# Designing a minibinder for a DUF603 protein

The target is a DUF603 domain-containing protein from Oscillospiraceae.

Target sequence: MKKHAELTASQIRYLIAIKRLYERQGSVRGADIARELKVSKASVHRMMDFFEQVQYVKRDCGKHIVLTDDGMGKALEYEKYSMELNKRLFHSELCDNIEETAICYFLANLSEEKLACLFPKEAGI

Starting binder: PPEEDDDSPEAQAKGLRPMVRMAERRISRLEHSKPSDEGFKSEAELQRRIRDLRKMLRLAEEALAEL

Modelled complex:
Amino acid sequence: MKKHAELTASQIRYLIAIKRLYERQGSVRGADIARELKVSKASVHRMMDFFEQVQYVKRDCGKHIVLTDDGMGKALEYEKYSMELNKRLFHSELCDNIEETAICYFLANLSEEKLACLFPKEAGI
Amino acid sequence: PPEEDDDSPEAQAKGLRPMVRMAERRISRLEHSKPSDEGFKSEAELQRRIRDLRKMLRLAEEALAEL
Repeated sequence: MKKHAELTASQIRYLIAIKRLYERQGSVRGADIARELKVSKASVHRMMDFFEQVQYVKRDCGKHIVLTDDGMGKALEYEKYSMELNKRLFHSELCDNIEETAICYFLANLSEEKLACLFPKEAGI
Repeated sequence: PPEEDDDSPEAQAKGLRPMVRMAERRISRLEHSKPSDEGFKSEAELQRRIRDLRKMLRLAEEALAEL
């Protein structure tokens, strides 16, 4: 029986973090991600290698990490889901890292069909 | 590929269990509240939120059972 999530919880956390760091500071380096997510630089390097392989990120000459259109699309999609779940659970857009991480684990364990059940069509993604 | 230890079944279950508790806690609070106390315009809106939360809880429990 196939698990239906396209991304792991870690991959979801990383994508959203990269998108938010870019919006806050205009450029993103591995050290920024490591500090934001409280993970090792080695773990960040490995994830960025994977994201580069699947074309969600690319690196420029300054070792800056840039989301591709596909990576940004996925980051926006999962951020929207995470914010909606946060709203249902806490009636606010703010939650701590523990709560946001739990939401990412939840999303990573839902099939596309179950996601559609929770997030009926509205304005498009 | 990403590090499997971060996404092992054990890590996933540990990461997912708080979702069950968060949903249960919110459901319990809403069941003991009036709509206006929680920012809802009507009893129907409040009950719809509880129904959505119960769906989320069921899905989280099902995911845990499959891990």

All structures and binding effects here are computed predictions, not experimental measurements.

## The N-terminal loop and its partners

Trial 1 changes the binder's proline 1 to asparagine, glutamate 3 to asparagine, aspartate 7 to glutamate and arginine 49 to methionine. On the target, Glu3 pairs with Arg46, Asp7 hydrogen-bonds to Thr8 and Arg49 rests against Arg88. Placed in the starting design, our first template, these changes shift predicted binding unfavorably. The salt bridge and hydrogen bond both disappear, which may contribute.

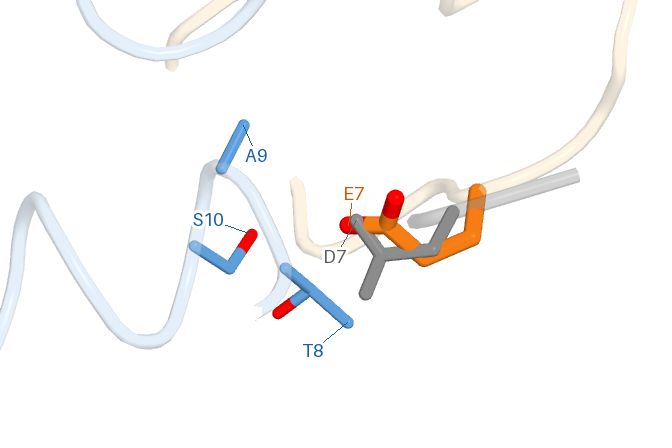
Aspartate 7 to glutamate near target Thr8, Ala9 and Ser10, with the old side chain gray, the new one orange and target residues blue. Throughout, dashed lines are the polar contacts of just the one model drawn; the description keeps to bonds found in a majority of the models.

Trial 2 changes proline 2 to asparagine, aspartate 7 to proline, alanine 11 to arginine and glutamate 66 to glutamine. Asp7 holds the target's Thr8; the others make little or no contact. The variant is predicted to bind about as well as the template. Pro7 lets go of Thr8, so that contact seems dispensable here.

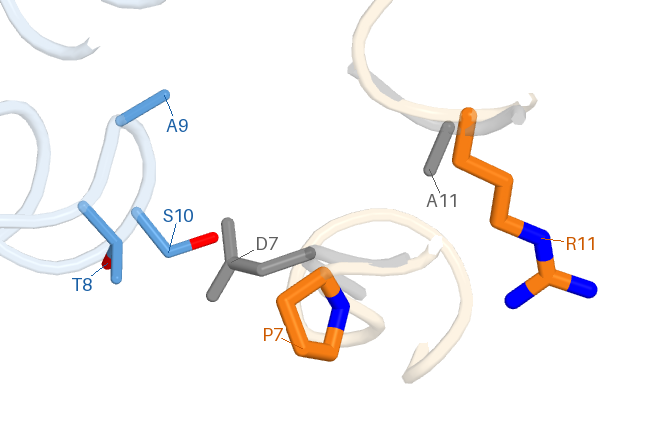
Aspartate 7 to proline and alanine 11 to arginine, with target Thr8, Ala9 and Ser10.

Trial 3 changes the unengaged proline 1 to asparagine and glutamate 3, partner of the target's Arg46, to glycine. With these applied, predicted binding stays flat. The salt bridge goes, though one between binder Glu62 and target Lys114 may compensate.

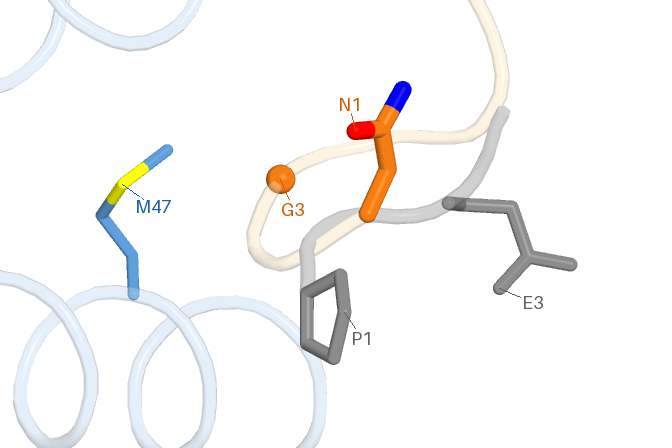
Glutamate 3 to glycine and proline 1 to asparagine, overlaid on the new pose near target Met47.

Trial 4 changes glutamate 3 to asparagine, alanine 11 to glycine, arginine 49 to methionine and lysine 55 to threonine. The old residues meet the target's Arg46, Tyr105 (faintly), Arg88 and Leu118, respectively. The set moves predicted binding the wrong way, although binder Glu4 reaches target Val39 and Ser43. Asn3 and Met49 recur from trial 1, making both suspects.

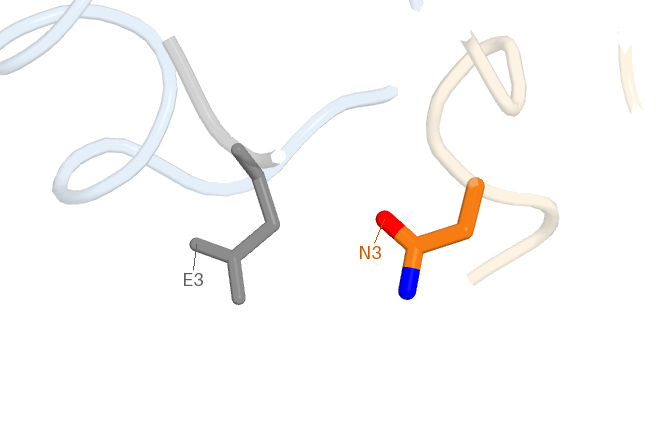
Glutamate 3 to asparagine, overlaid on the new pose, with no target residue close enough to draw.

Trial 5 repeats proline 1 to asparagine, glutamate 3 to glycine and alanine 11 to glycine, adding aspartate 52 to isoleucine. In helix 2, Asp52 only grazes the target's Arg88. The variant is a better predicted binder and becomes the template. Ile52 packs against target Arg88 and Leu118, while binder Glu4 hydrogen-bonds to Ser40 and Ser43. Since the first two changes were neutral as a pair, the new hydrophobic contact is a plausible cause, though Gly11 may contribute.

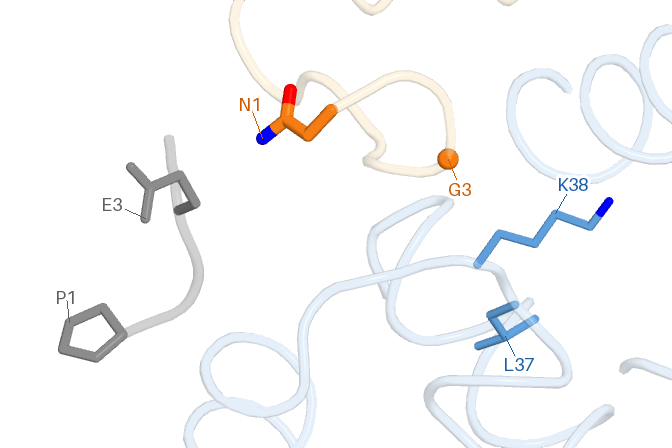
Glutamate 3 to glycine and proline 1 to asparagine, overlaid on the new pose near target Leu37 and Lys38.

## The helices and the surface around target Phe106

Trial 6 changes aspartate 5 to leucine and leucine 59 to phenylalanine. Asp5 touches the target's Ser10 and forms a salt bridge with Arg13; Leu59, in helix 2, sits among Phe106, Leu110, Lys114 and Leu118. Predicted binding goes up, and both changes join the template. Leu5 lies against target Ala9, Arg13, Thr101 and Tyr105, and Phe59 extends its reach to Cys117. Either may help by covering more nonpolar surface.

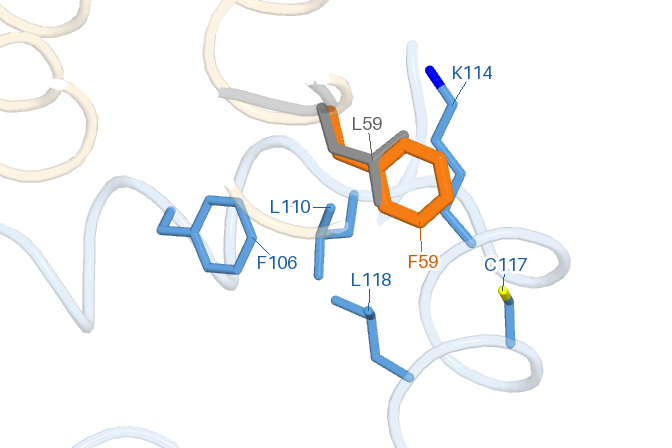
Leucine 59 to phenylalanine among target Phe106, Leu110, Lys114, Cys117 and Leu118.

Trial 7 changes alanine 23, which brushes the target's Leu89 from helix 1, to isoleucine, and the unengaged glutamate 66 to alanine. The pair leaves predicted binding about where it was. Ile23 packs against Leu89, but binder Met22 loses that contact, so one may simply replace the other.

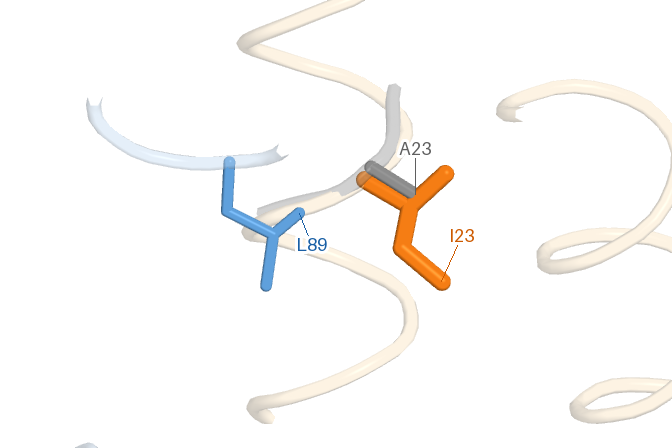
Alanine 23 to isoleucine beside target Leu89.

Trial 8 changes arginine 49 to serine and phenylalanine 59 to glutamine. Arg49 lies along the target's Arg88, and Phe59 fills the patch between Phe106 and Leu118. The variant is a worse predicted binder. Ser49 scarcely reaches Arg88, and Gln59 loses Lys114 and Cys117. A polar amide probably suits this greasy patch poorly, though either change could be responsible.

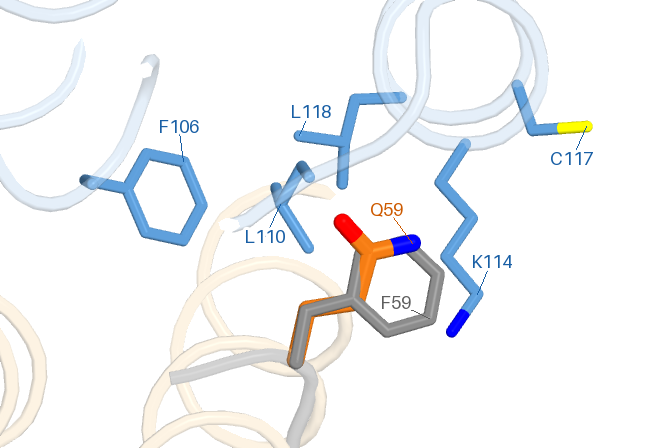
Phenylalanine 59 to glutamine among target Phe106, Leu110, Lys114, Cys117 and Leu118.

Trial 9 changes glutamine 12 to glutamate, glycine 15 to leucine, lysine 55 to alanine and alanine 63 to proline. On the target, Gln12 touches Tyr105 and hydrogen-bonds to Asn109, Lys55 meets Cys117, and Gly15 and Ala63 make only glancing contact. Predicted binding falls sharply. Glu12 loses the hydrogen bond, Leu15 may crowd target Ala102 and Tyr105, and Pro63 may distort helix 2.

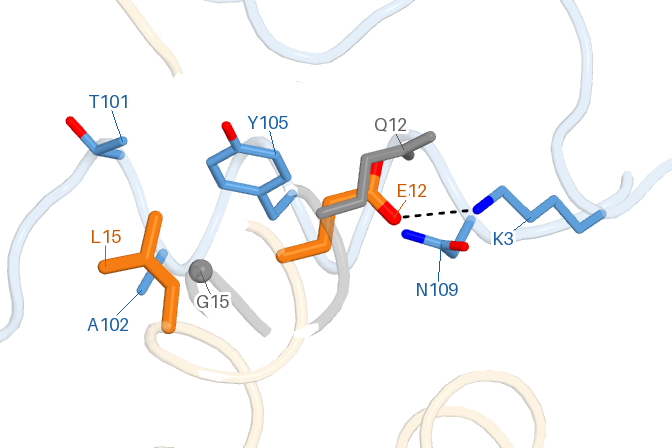
Glutamine 12 to glutamate and glycine 15 to leucine near target Thr101, Ala102, Tyr105 and Asn109.

## Loop contacts and the edges of the interface

Trial 10 changes leucine 5, lodged between the target's Arg13 and Tyr105, to methionine, and the unengaged glutamate 66 to leucine. Predicted binding is essentially unmoved. Met5 keeps leucine's contacts and adds target Ser10, suggesting that either hydrophobic chain serves.

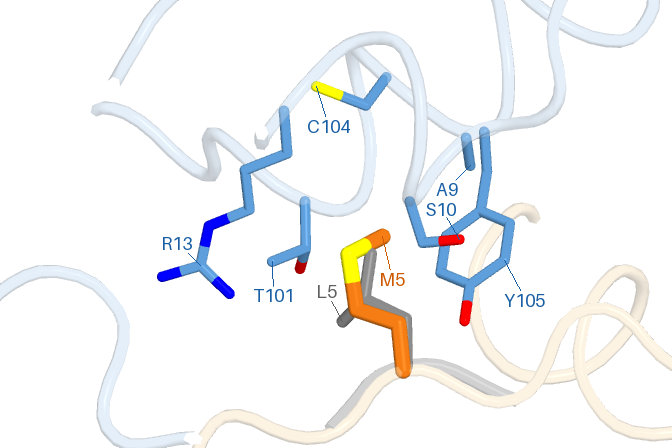
Leucine 5 to methionine near target Ala9, Ser10, Arg13, Thr101 and Tyr105.

Trial 11 changes aspartate 7 to glycine, leucine 16 to alanine, glutamate 38 to aspartate and arginine 49 to glutamine. On the target, Asp7 holds Thr8 and Ser10, Leu16 covers Tyr105 and Phe106, Glu38's backbone bonds to His91, and Arg49 meets Arg88. The variant is predicted to bind far worse. No reliable binding arrangement emerges, so contacts cannot explain why; shrinking Leu16 is one candidate.

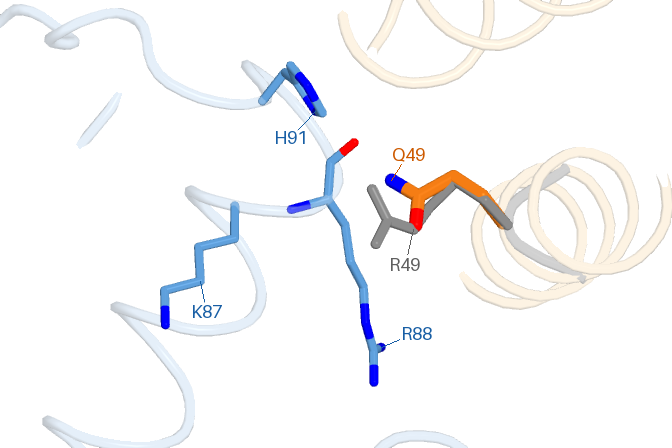
Arginine 49 to glutamine, overlaid on the earlier pose near target Lys87, Arg88 and His91.

Trial 12 changes glycine 3 to asparagine and lysine 55 to isoleucine. Gly3's backbone bonds to the target's Arg13 and Lys38, and Lys55 touches Cys117. Predicted binding holds level. Asn3 keeps bonds to both partners, and Ile55 moves to target Leu118. Asparagine at position 3 thus appears tolerable in this template.

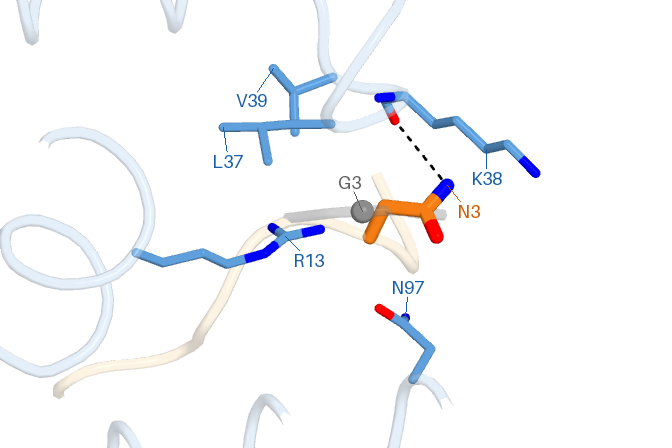
Glycine 3 to asparagine near target Arg13, Leu37, Lys38 and Val39.

Trial 13 changes aspartate 6 to serine, glutamine 12 to aspartate, glutamate 62 to isoleucine and the unengaged glutamate 66 to glutamine. The first three make polar links to the target's Tyr105 (through Asp6's backbone), Asn109 and Lys114. The set shifts predicted binding very unfavorably. The binder changes position and all three links vanish. As in trial 9, an acid replaces Gln12, hinting that the neutral amide matters.

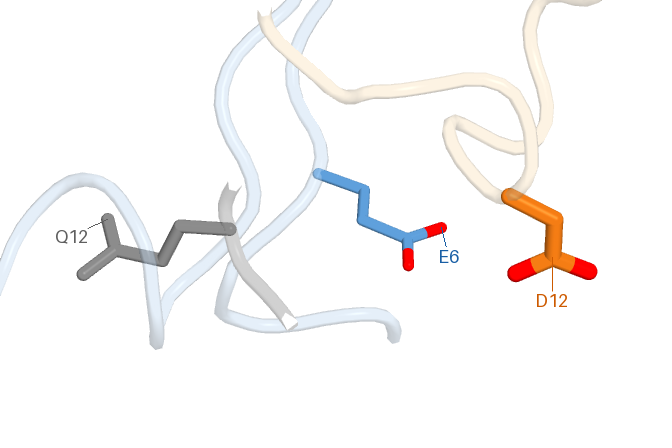
Glutamine 12 to aspartate, overlaid on the new pose near target Glu6.

## The central contacts and their neighbors

Trial 14 changes leucine 16 to tyrosine and phenylalanine 59 to tyrosine. Both old residues touch the target's Phe106, from different helices. The variant is a much weaker predicted binder. Tyr16 retains target Tyr105 and Phe106, but Tyr59 loses Phe106 and Leu110. Added bulk or poorly accommodated hydroxyls could be the cost.

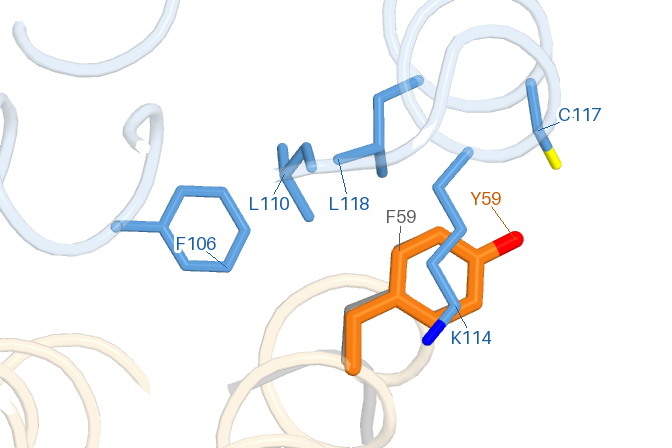
Phenylalanine 59 to tyrosine among target Phe106, Leu110, Lys114, Cys117 and Leu118.

Trial 15 changes leucine 16, proline 18 and leucine 53 each to phenylalanine, and glutamate 38 to valine. In that order, they contact the target's Tyr105 and Phe106, Ala102, Arg88, and His91. Predicted binding drops steeply. Phe16 loses Phe106, Val38 loses the bond to His91, and binder Met19 leaves target Leu89 and Ile103. Three new rings may overfill the interface.

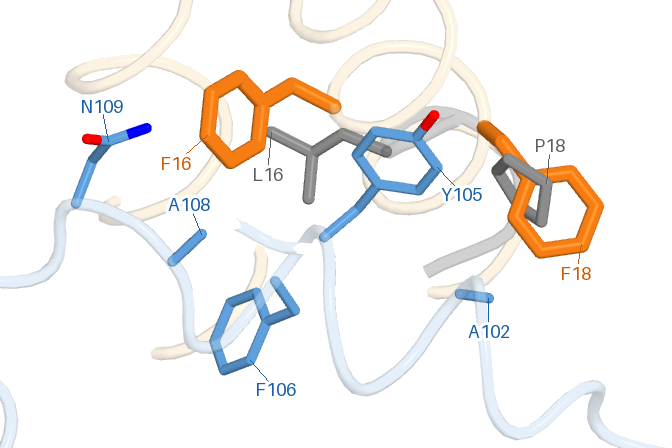
Leucine 16 and proline 18 to phenylalanine near target Ala102, Tyr105, Phe106 and Asn109.

Trial 16 changes asparagine 1 to glutamine and alanine 60 to tryptophan. Asn1 touches the target's Val39 and Ser40; Ala60 sits against Phe106. The pair strongly lowers predicted binding. Gln1 keeps its contacts, and Trp60 adds target Leu85 and Leu110, but binder Leu16 and Met19 lose partners. The large ring probably dislodges helix 1 from its preferred packing.

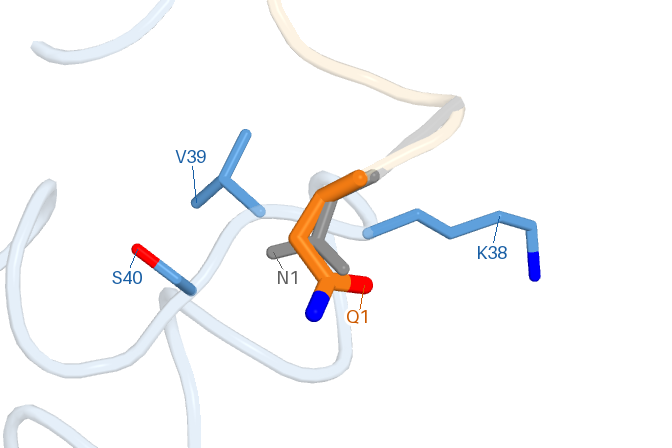
Asparagine 1 to glutamine near target Lys38, Val39 and Ser40.

Trial 17 changes glutamate 4 to arginine and leucine 16 to tyrosine. Glu4 hydrogen-bonds to the target's Ser43 and the backbone of Ser40, while Leu16 covers Tyr105 and Phe106. The variant is predicted to be far inferior to the template. Arg4 loses both bonds, as expected when a donor replaces an acceptor. Tyr16 keeps its contacts but remains suspect after trial 14.

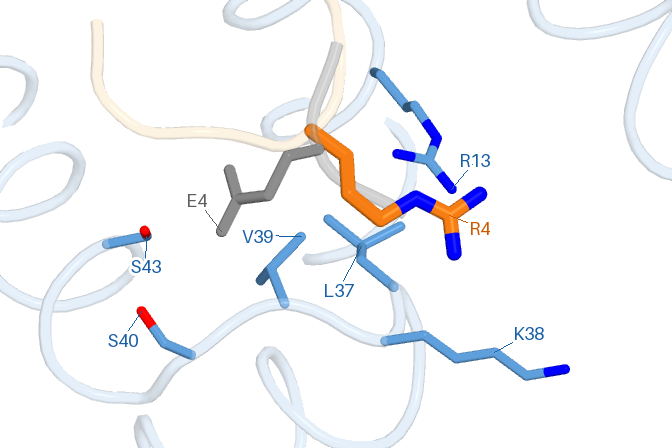
Glutamate 4 to arginine near target Arg13, Val39, Ser40 and Ser43.

Trial 18 changes methionine 19 to valine, arginine 26 to tryptophan, isoleucine 52 to glutamine and phenylalanine 59 to asparagine. On the target, Met19 spans Leu89, Ile103 and Phe106, Arg26 bonds to His91, and Ile52 and Phe59 share Leu118. Predicted binding goes down greatly. Val19 loses Leu89 and Ile103, and Asn59 retains only Phe106 and Leu110. New hydrogen bonds from Trp26 and Gln52 apparently cannot replace the lost packing.

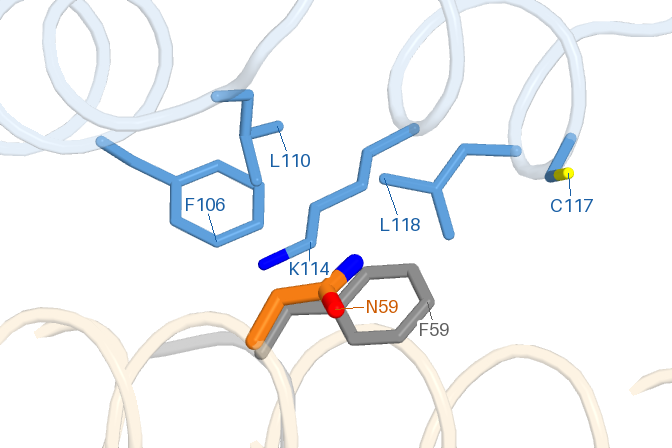
Phenylalanine 59 to asparagine among target Phe106, Leu110, Lys114, Cys117 and Leu118.

Trial 19 changes leucine 5 to valine, leucine 16 to aspartate, methionine 19 to glutamate and phenylalanine 59 to histidine. Each old residue packs against the target's Tyr105, Phe106 or both. Predicted binding suffers badly, and no dependable docked structure results. Burying two carboxylates against a nonpolar surface would be costly, a likely but unproven cause.

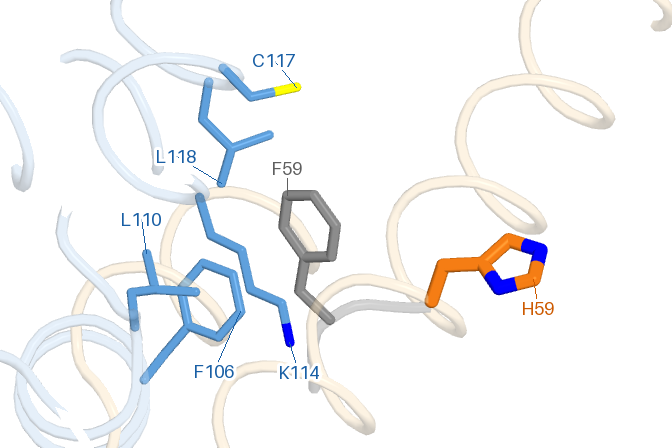
Phenylalanine 59 to histidine, overlaid on the earlier pose near target Phe106, Leu110, Cys117 and Leu118.

## What the target asks of a binder

The best design is the template from trial 6, predicted to bind far better than the start. It carries Asn1, Gly3, Leu5, Gly11, Ile52 and Phe59.

Final binder: NPGELDDSPEGQAKGLRPMVRMAERRISRLEHSKPSDEGFKSEAELQRRIRILRKMLRFAEEALAEL

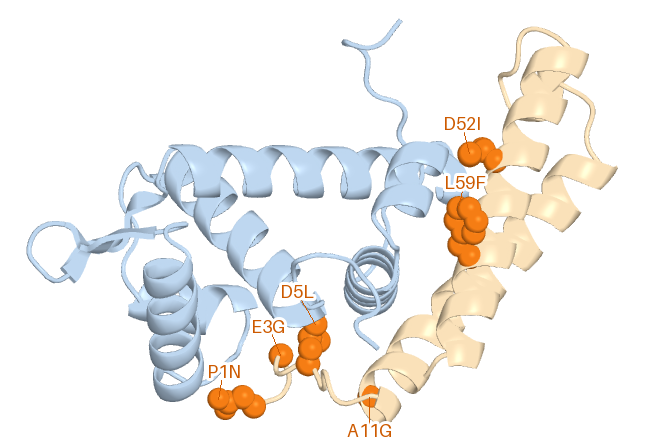
The final complex, with the target pale blue, the binder pale orange and side chains differing from the start as orange spheres.

The predictions favor a closely fitted hydrophobic center, though no change was tested alone. Binder Leu16, Met19, Met22, Met56 and a small Ala60 cover the target surface spanning Leu89, Tyr105 and Phe106. Phe59 and Ile52 extend that coverage to target Leu118, and leucine or methionine at binder position 5 lies between target Arg13 and Tyr105.

Around this center, they favor keeping binder Glu4 at target Ser40 and Ser43, Gln12 at Asn109, Arg26 at His91, Arg49 along Arg88 and Glu62 at Lys114. Binder positions 3, 23, 55 and 66 appear more forgiving.

They argue against polar residues at binder position 59, aromatic, tiny or charged replacements for Leu16, acids at 12 or 19, and tryptophan at 60. Extra contacts seem to help only when the surrounding packing survives.